# Antibody Fv swaps against a PPOX class F420-dependent oxidoreductase

The target was a PPOX class F420-dependent oxidoreductase from a Chloroflexota bacterium.

Target sequence: MATNGTLSAAEREFISAVRFGVLATIGHDGTPQQTVMWYDVRGDQIMMNTTADRIKRGNIQRDPRVSICIEEGYKYVTLRGVVAEIIDEPEAALNDILSLAVRYNPGTTPADHTQFLGQARQTLLIRIDRVLSNGLGG

Starting Fv, numbered sequentially along each chain: VH: EVQLVESGGGLVQPGGSLRLSCAASGFSFRYYYMSWVRQAPGKGLEWVSVINPNGPTHYADSVKGRFTISRHNSKNTLYLQMNSLRAEDTAVYYCARNFISPSVWGQGTTVTVSS VL: DIVMTQSPSFLSASVGDRVTITCRASQGTGDLYAWYQQKPGKAPKLLIYATSRLRSGVPSRFSGSGSGTEFTLTISSLQPEDFATYYCQQFTKSDRITFGQGTKLEIK

Folding the sequences together gives this model.
Amino acid sequence: MATNGTLSAAEREFISAVRFGVLATIGHDGTPQQTVMWYDVRGDQIMMNTTADRIKRGNIQRDPRVSICIEEGYKYVTLRGVVAEIIDEPEAALNDILSLAVRYNPGTTPADHTQFLGQARQTLLIRIDRVLSNGLGG
Amino acid sequence: EVQLVESGGGLVQPGGSLRLSCAASGFSFRYYYMSWVRQAPGKGLEWVSVINPNGPTHYADSVKGRFTISRHNSKNTLYLQMNSLRAEDTAVYYCARNFISPSVWGQGTTVTVSS
Amino acid sequence: DIVMTQSPSFLSASVGDRVTITCRASQGTGDLYAWYQQKPGKAPKLLIYATSRLRSGVPSRFSGSGSGTEFTLTISSLQPEDFATYYCQQFTKSDRITFGQGTKLEIK
Repeated sequence: MATNGTLSAAEREFISAVRFGVLATIGHDGTPQQTVMWYDVRGDQIMMNTTADRIKRGNIQRDPRVSICIEEGYKYVTLRGVVAEIIDEPEAALNDILSLAVRYNPGTTPADHTQFLGQARQTLLIRIDRVLSNGLGG
Repeated sequence: EVQLVESGGGLVQPGGSLRLSCAASGFSFRYYYMSWVRQAPGKGLEWVSVINPNGPTHYADSVKGRFTISRHNSKNTLYLQMNSLRAEDTAVYYCARNFISPSVWGQGTTVTVSS
Repeated sequence: DIVMTQSPSFLSASVGDRVTITCRASQGTGDLYAWYQQKPGKAPKLLIYATSRLRSGVPSRFSGSGSGTEFTLTISSLQPEDFATYYCQQFTKSDRITFGQGTKLEIK
């Protein structure tokens, strides 16, 4: 059932587990385009991290409206919202991609993920405007 | 302009308590890791604590159990509650933005623990 | 816990000199080293993060390098405004920050 951007306890528990998010953005011609993304829940928003070049050429700069689907087979949560803020301070964006890397590779530390140290990263903070879920019964 | 302004330092007796505040402005405070770092007179830098935007906290062994870091996101304010203060806690306390390599620092607030 | 040792603890050098400060960790945690400059009565200023990345606005005469347990800060041509204390910093595997004891750099 959709809510006005407020996650229920069950929805928050579901998306707080380590899962992949499918990020949908609005393409140049209005066509939806989708990418599989790491994410984390940050208060009442979703955090994702990407390279600066994708943001500069990407759909988000043209139209910040997004949708995120997070699923486990017959269970899913769909989040509709907007990219409300882009954090482009290099030190903060690096911290965020390293935190995501640790989240998706448990048992590692930030120092194990040196592949990101040379990249120009940006953090996306996505405000949730609508929540739709299915199959989250106990 | 990004700014961090610490306050709440002062003179306190051993065993006493103080609460430090750090007022943040010029950035979306609620989304950043925030740290406390201290510097005893004439000494080097010592990390004290960090708080994750979502709430999880970490502490240096020297302050664990006595100090509590917290944040109030709607007020853009970071706090450090210091209990059971000791003479060795005497230092300038800096508030800093980020964790892995703190990048923006306040000018500090001085805590003196002395009889 | 990880001990960070800087060398030298004190350095006297002339304007125009190439200066190198070394930081040695008791245990390596990858390339998450940073370098800070602190002038008397002022807060530290981040110069280098992730071992070798120069922070925006920091002069290009500053550079960082290293791997494993040994990391260096180099000032290629010392300027009068570089008179300060320099700290290295490591982010440890236990999600903590450890600083070196500092290097006081004096001109002349």

All structures and binding outcomes here were computed predictions, not measurements.

## Round 1: VH Ser28Thr, Tyr31Phe, Ser103Ala; VL Thr29Ser

In a word, predicted binding after these four swaps was worse than for the starting design, the first reference. The pose shifted. VH Thr28 lacked serine's hydrogen bond to target Glu85, VH Phe31 kept only its packing on target Arg42, and VH Ala103 hardly reached target Glu91. VL Ser29 stayed marginal. New contacts formed elsewhere, but VH Arg30 lost its salt bridge to target Asp44, and VH Tyr32 left target Ile87 and Ala92. The reference stood.

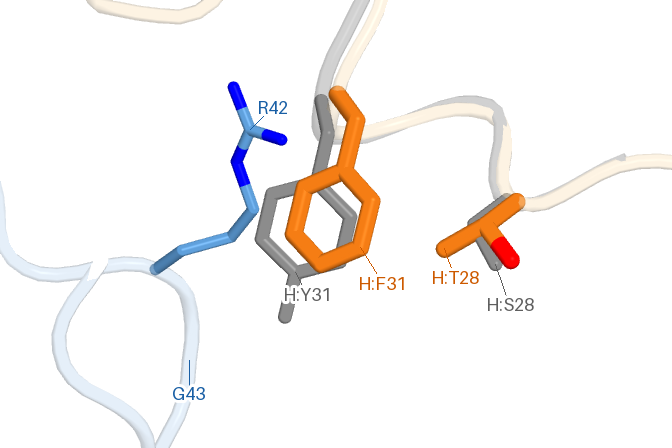
VH Tyr31Phe and Ser28Thr near target Arg42 and Gly43, with old side chains gray, new ones orange and target residues blue. Only one of the repeated predictions is pictured each time, with dashes for its possible hydrogen bonds; the text follows the consensus of the predictions, so the two can differ.

## Round 2: VH Tyr32Ile; VL Arg55Tyr, Asp95Gly

Once these swaps were made, the binder was predicted to grip far more loosely than the reference. No reliable pose emerged, and they were dropped. VH Tyr32 had lain against target Ile87 and Ala92, and VL Arg55 had paired with target Glu91, while VL Asp95 only grazed the target. Losing the ring or the charge pair could have been costly.

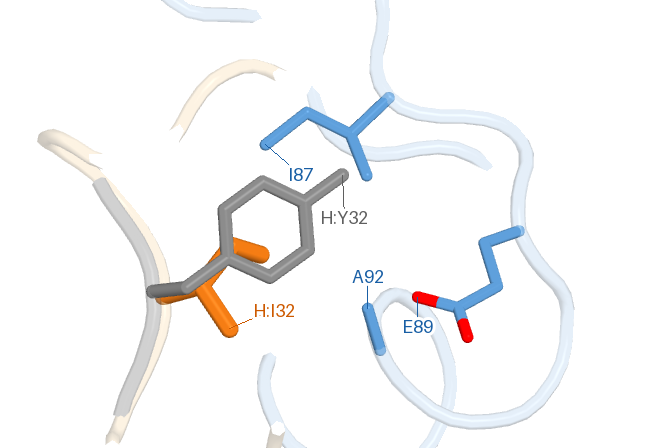
VH Tyr32Ile beside target Ile87, Glu89 and Ala92.

## Round 3: VH Ser28Phe, Tyr33Leu

With this pair introduced, predicted binding weakened sharply, and the reference stayed. The model could not place the variant with confidence. Phenylalanine could not supply the hydrogen bond from VH Ser28 to target Glu85, and leucine lacked the flat ring that VH Tyr33 had set against target helix residue Asn95. Either change may have mattered.

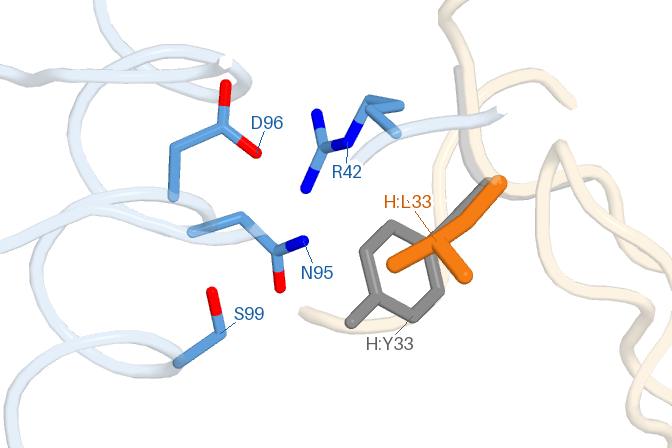
VH Tyr33Leu among target Arg42, Asn95, Asp96 and Ser99.

## Round 4: VL Thr29Ser, Lys93Arg

Per the model, binding after these two swaps moved upward, and the variant became the reference. In CDR-L3, Lys93 had only brushed target Thr109, whereas Arg93 packed on target Ala111 and formed a salt bridge with target Asp112. Arginine's longer reach and broad guanidinium group suit a carboxylate. VL position 29 remained peripheral, so arginine was the likelier contributor, though it was not tested alone.

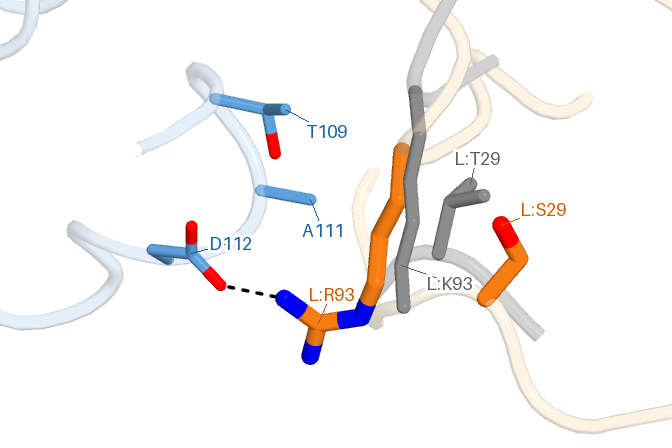
VL Lys93Arg and Thr29Ser near target Thr109, Ala111 and Asp112.

## Round 5: VH Ile100Val; VL Phe91Tyr, Arg93Tyr

The predicted verdict on this trio was far worse, and it was discarded. No dependable pose remained to inspect. VH Ile100 had packed against target Asn95, Leu98 and Pro110, and VL Phe91 against the same proline. The swaps trimmed one side chain, added a hydroxyl to the other, and removed the VL charge that paired with target Asp112. Their effects could not be separated.

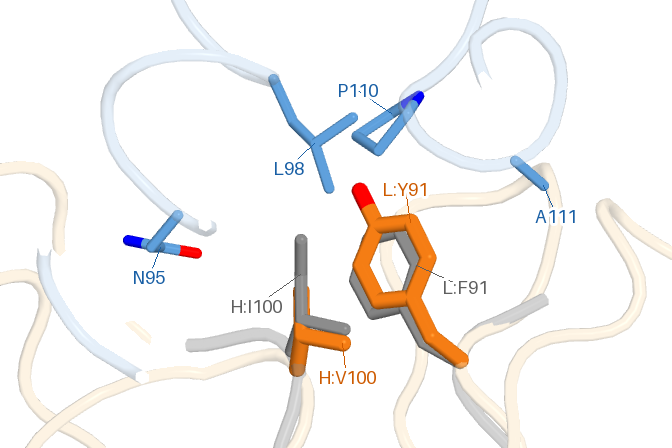
VH Ile100Val and VL Phe91Tyr around target Asn95, Leu98, Pro110 and Ala111.

## Round 6: VH Tyr31Phe, Pro56Asn, Ile100Val

Once these three swaps were in, the modelled grip was tighter than the reference's, and all were kept. VH Phe31 gave up tyrosine's hydrogen bond to target Gln45, but still packed on Gln45 and Leu125 and made a backbone hydrogen bond to target Arg42. VH Val100 traded isoleucine's packing for a backbone hydrogen bond to target Asn95. VH Phe99 also bonded to Asn95 through its backbone, and VH Asn98 to target Glu89, while VH Asn56 made no lasting contact.

The smaller valine may have let CDR-H3 settle against the helix. Both Tyr31Phe and Ile100Val had appeared in losing sets, so those losses had not ruled them out.

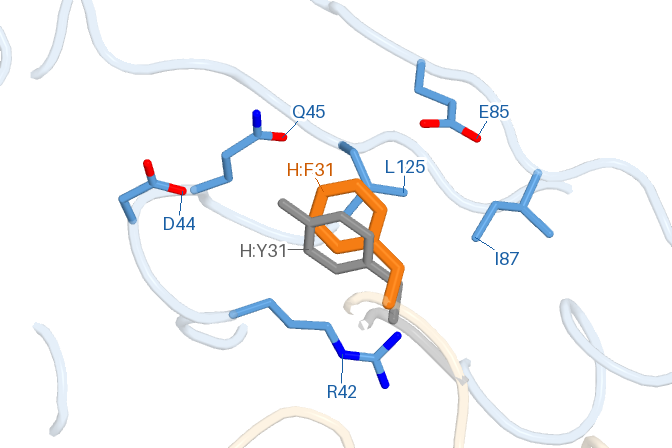
VH Tyr31Phe among target Arg42, Asp44, Gln45, Glu85, Ile87 and Leu125.

## Round 7: VL Asp31Gly, Thr51Ala, Arg53Ile

When these swaps were introduced, predicted binding improved, giving a new reference. VL Arg53 had hydrogen-bonded to the backbone of target Leu117 and Gln119, whereas Ile53 merely skimmed target Gly118. VL position 31 stayed at the fringe of target Leu117, and VL position 51 stayed out of steady contact. The contacts did not explain the gain.

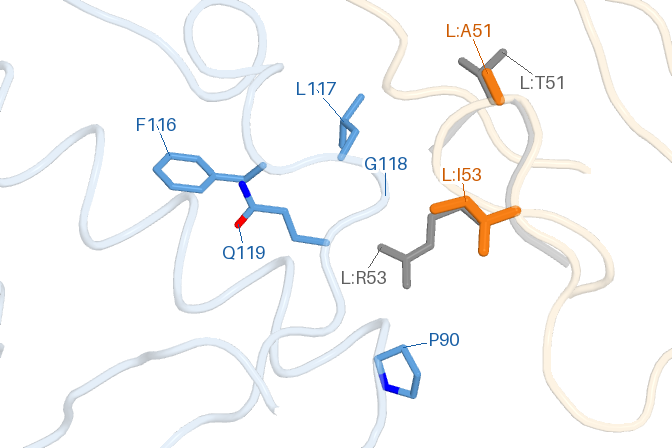
VL Arg53Ile and Thr51Ala near target Pro90 and the Phe116 to Gln119 stretch.

## Round 8: VH Ser103Glu; VL Gly30Asn, Ala50Val

According to the model, these swaps sent binding steeply downward. They left no trustworthy pose and were not kept. VH Ser103 had hydrogen-bonded to target Glu89 and packed on Glu91, so a glutamate there probably met repulsion. VL Gly30 had skirted target Ala111, Thr114 and Leu117, and VL Ala50 had rested on Leu117. Larger side chains may have crowded that surface.

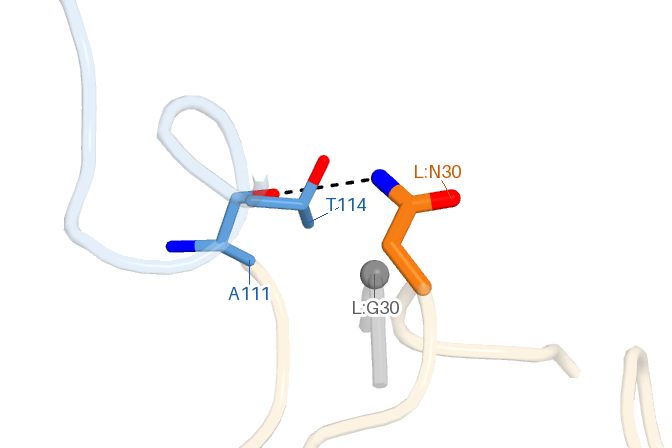
VL Gly30Asn beside target Ala111 and Thr114.

## Round 9: VH Tyr33Lys, Asn54Gly; VL Phe91Lys

Summed up briefly, the prediction for this set was much worse, and the reference held. The model found no convincing pose. Flexible, charged lysines replaced the rings that had packed on target Asn95 and Pro110. Glycine removed the VH Asn54 amide that had bonded to the backbone of target Val41 and Gly43. Any of the three losses could have contributed.

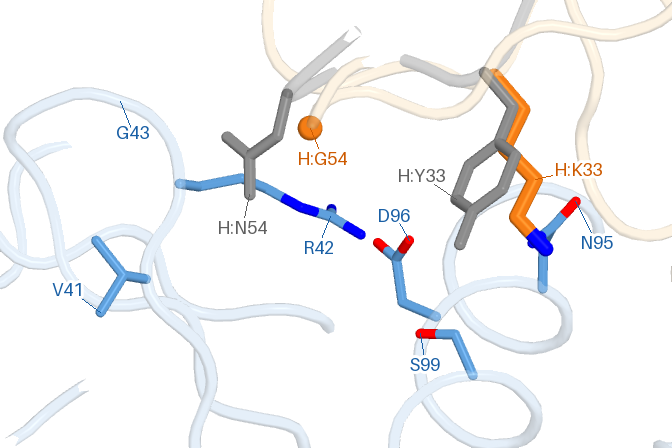
VH Tyr33Lys and Asn54Gly near target Val41, Arg42, Gly43, Asn95, Asp96 and Ser99.

## Round 10: VH Ser28Thr, Asn98Gly, Phe99Tyr; VL Arg93Tyr

Once these four swaps were made, the expected grip was far looser than the reference's, and the set was dropped. VL Tyr93 packed on target Ala111 and Asp112 but could form no salt bridge. VH Thr28 again missed target Glu85, which paired with VH Arg30 instead. VH Gly98 lost asparagine's contacts with target Glu89 and Ala92, and VH Tyr99 lost the backbone bond to target Asn95. VH Phe31 slid from target Arg42 and Gln45 toward Ile87. The loss of several polar anchors together plausibly explained the fall.

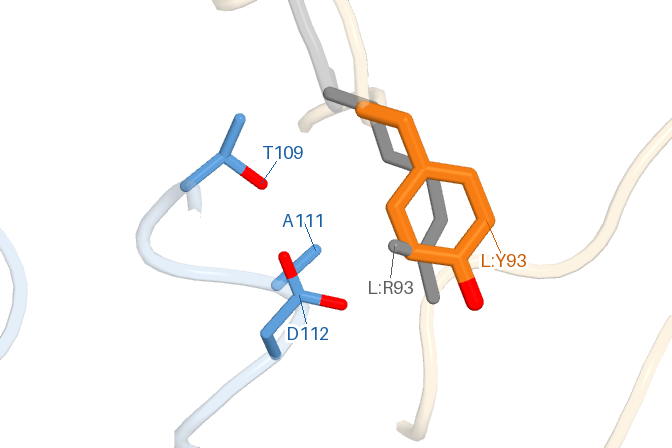
VL Arg93Tyr beside target Thr109, Ala111 and Asp112.

## Round 11: VH Ser28Tyr, Asn54Thr; VL Phe91Leu, Asp95Arg

With these swaps introduced, computed binding weakened greatly, leaving the reference unchanged. The variant had no reliable pose. A bulky ring replaced the VH serine bonded to target Glu85, and the shorter VH Thr54 may not have reached the backbone of target Val41 and Gly43. VL Leu91 offered target Pro110 no aromatic face, and VL Arg95 reversed a charge at the interface edge. No single cause could be assigned.

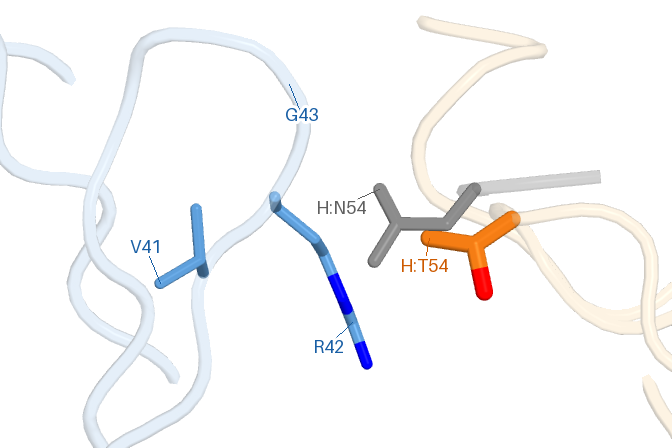
VH Asn54Thr beside target Val41, Arg42 and Gly43.

## Round 12: VH Asn98Gly, Phe99Tyr; VL Thr92Asp, Ile97Leu

Per the model, binding rose after these swaps, and they entered the reference. VH Tyr99 exchanged a backbone bond to target Asn95 for packing on Asn95 and Pro110. VH Gly98 and Ser103 no longer bonded to target Glu89, but VH Tyr32 now did. VH Phe31 lost its backbone bond to target Arg42, while VH Asn54 gained packing there. VL Asp92 only grazed target Thr109, and VL Leu97 made no steady contact.

The same two VH swaps had been part of the loss in round 10. Here VH Ser28 and VL Arg93 were retained, which may have made the difference, although the new VL swaps could also have helped.

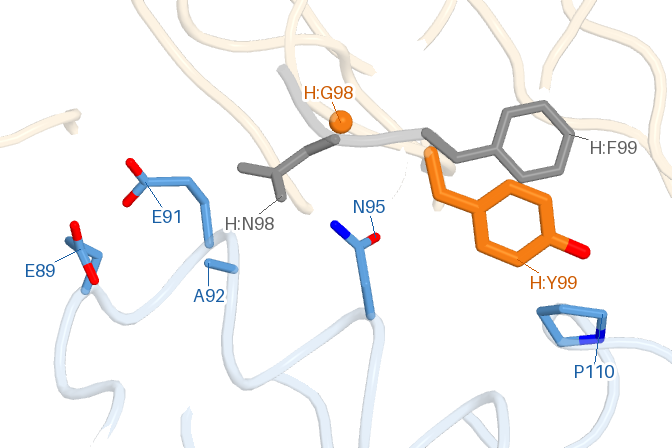
VH Asn98Gly and Phe99Tyr among target Glu89, Glu91, Ala92, Asn95 and Pro110.

## Round 13: VH Arg30Gly, Val100Leu; VL Ala50Leu

In short, these swaps were predicted to be far worse, and none was kept. No credible pose was found. VH Arg30 had only brushed target Gln45, but VH Val100 had bonded to target Asn95 and packed on Leu98, and VL Ala50 had sat against target Leu117. Leucine branches farther from the backbone than valine or isoleucine and is much larger than alanine, so it may have fitted poorly at either site.

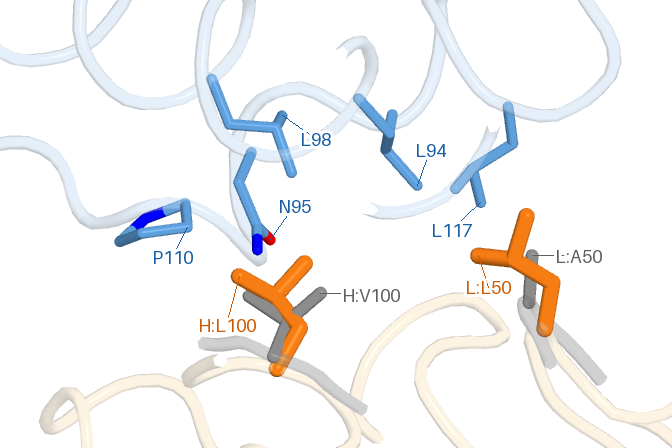
VH Val100Leu and VL Ala50Leu near target Leu94, Asn95, Leu98, Pro110 and Leu117.

## Round 14: VH Tyr99Val; VL Tyr49Ser

Once this pair was made, the predicted hold was much looser than the reference's, and the swaps were dropped. The pose became uncertain. VH Tyr99 had spanned target Asn95 and Pro110, and the framework residue VL Tyr49 had covered target Glu91 and Leu94. Valine and serine were probably too small to replace that packing.

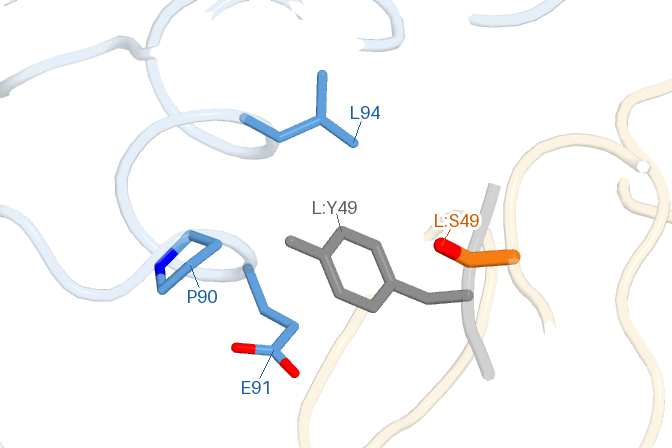
VL Tyr49Ser beside target Pro90, Glu91 and Leu94.

## The resulting design

The round 12 design was the best overall, with a confidently modelled interface and far better predicted binding than the start. It carried the swaps from rounds 4, 6, 7 and 12.

Final Fv: VH: EVQLVESGGGLVQPGGSLRLSCAASGFSFRFYYMSWVRQAPGKGLEWVSVINPNGNTHYADSVKGRFTISRHNSKNTLYLQMNSLRAEDTAVYYCARGYVSPSVWGQGTTVTVSS VL: DIVMTQSPSFLSASVGDRVTITCRASQGSGGLYAWYQQKPGKAPKLLIYAASILRSGVPSRFSGSGSGTEFTLTISSLQPEDFATYYCQQFDRSDRLTFGQGTKLEIK

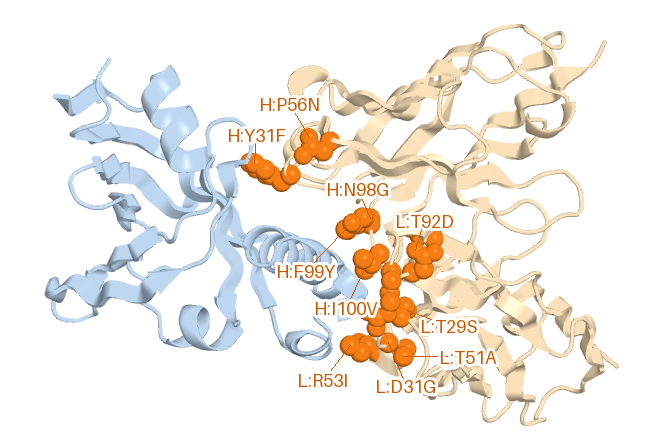
The whole final complex, with the target pale blue, the binder pale orange and side chains differing from the start as orange spheres.

## What the target wanted

The predictions favored aromatic packing along the target's Pro90 to Ser99 helix and nearby Pro110. VH Tyr32 met target Ile87, Glu89 and Ala92, VH Tyr33 met Asn95 and Ser99, and VH Tyr99 met Asn95 and Pro110. VL Tyr49 covered target Glu91 and Leu94, and VL Phe91 lay on Pro110. On the target's strands, VH Phe31 packed against Arg42, Gln45, Glu85 and Leu125.

They also favored arginines opposite the acidic residues: VH Arg97 at target Glu89, VL Arg55 at Glu91 and VL Arg93 at Asp112. Small polar side chains supplied hydrogen bonds, from VH Ser28 to target Glu85 and from VH Asn54 to the backbone of target Val41 and Gly43. Compact residues suited the close approaches, with VH Val100 at target Leu98 and VL Ala50 at Leu117.

The changes to avoid, as far as these grouped predictions could show, were replacing the rings with nonaromatic residues, removing the salt-bridging arginines, altering VH Ser28 or Asn54, enlarging VL Ala50, and putting leucine at VH position 100 or an acid at VH position 103.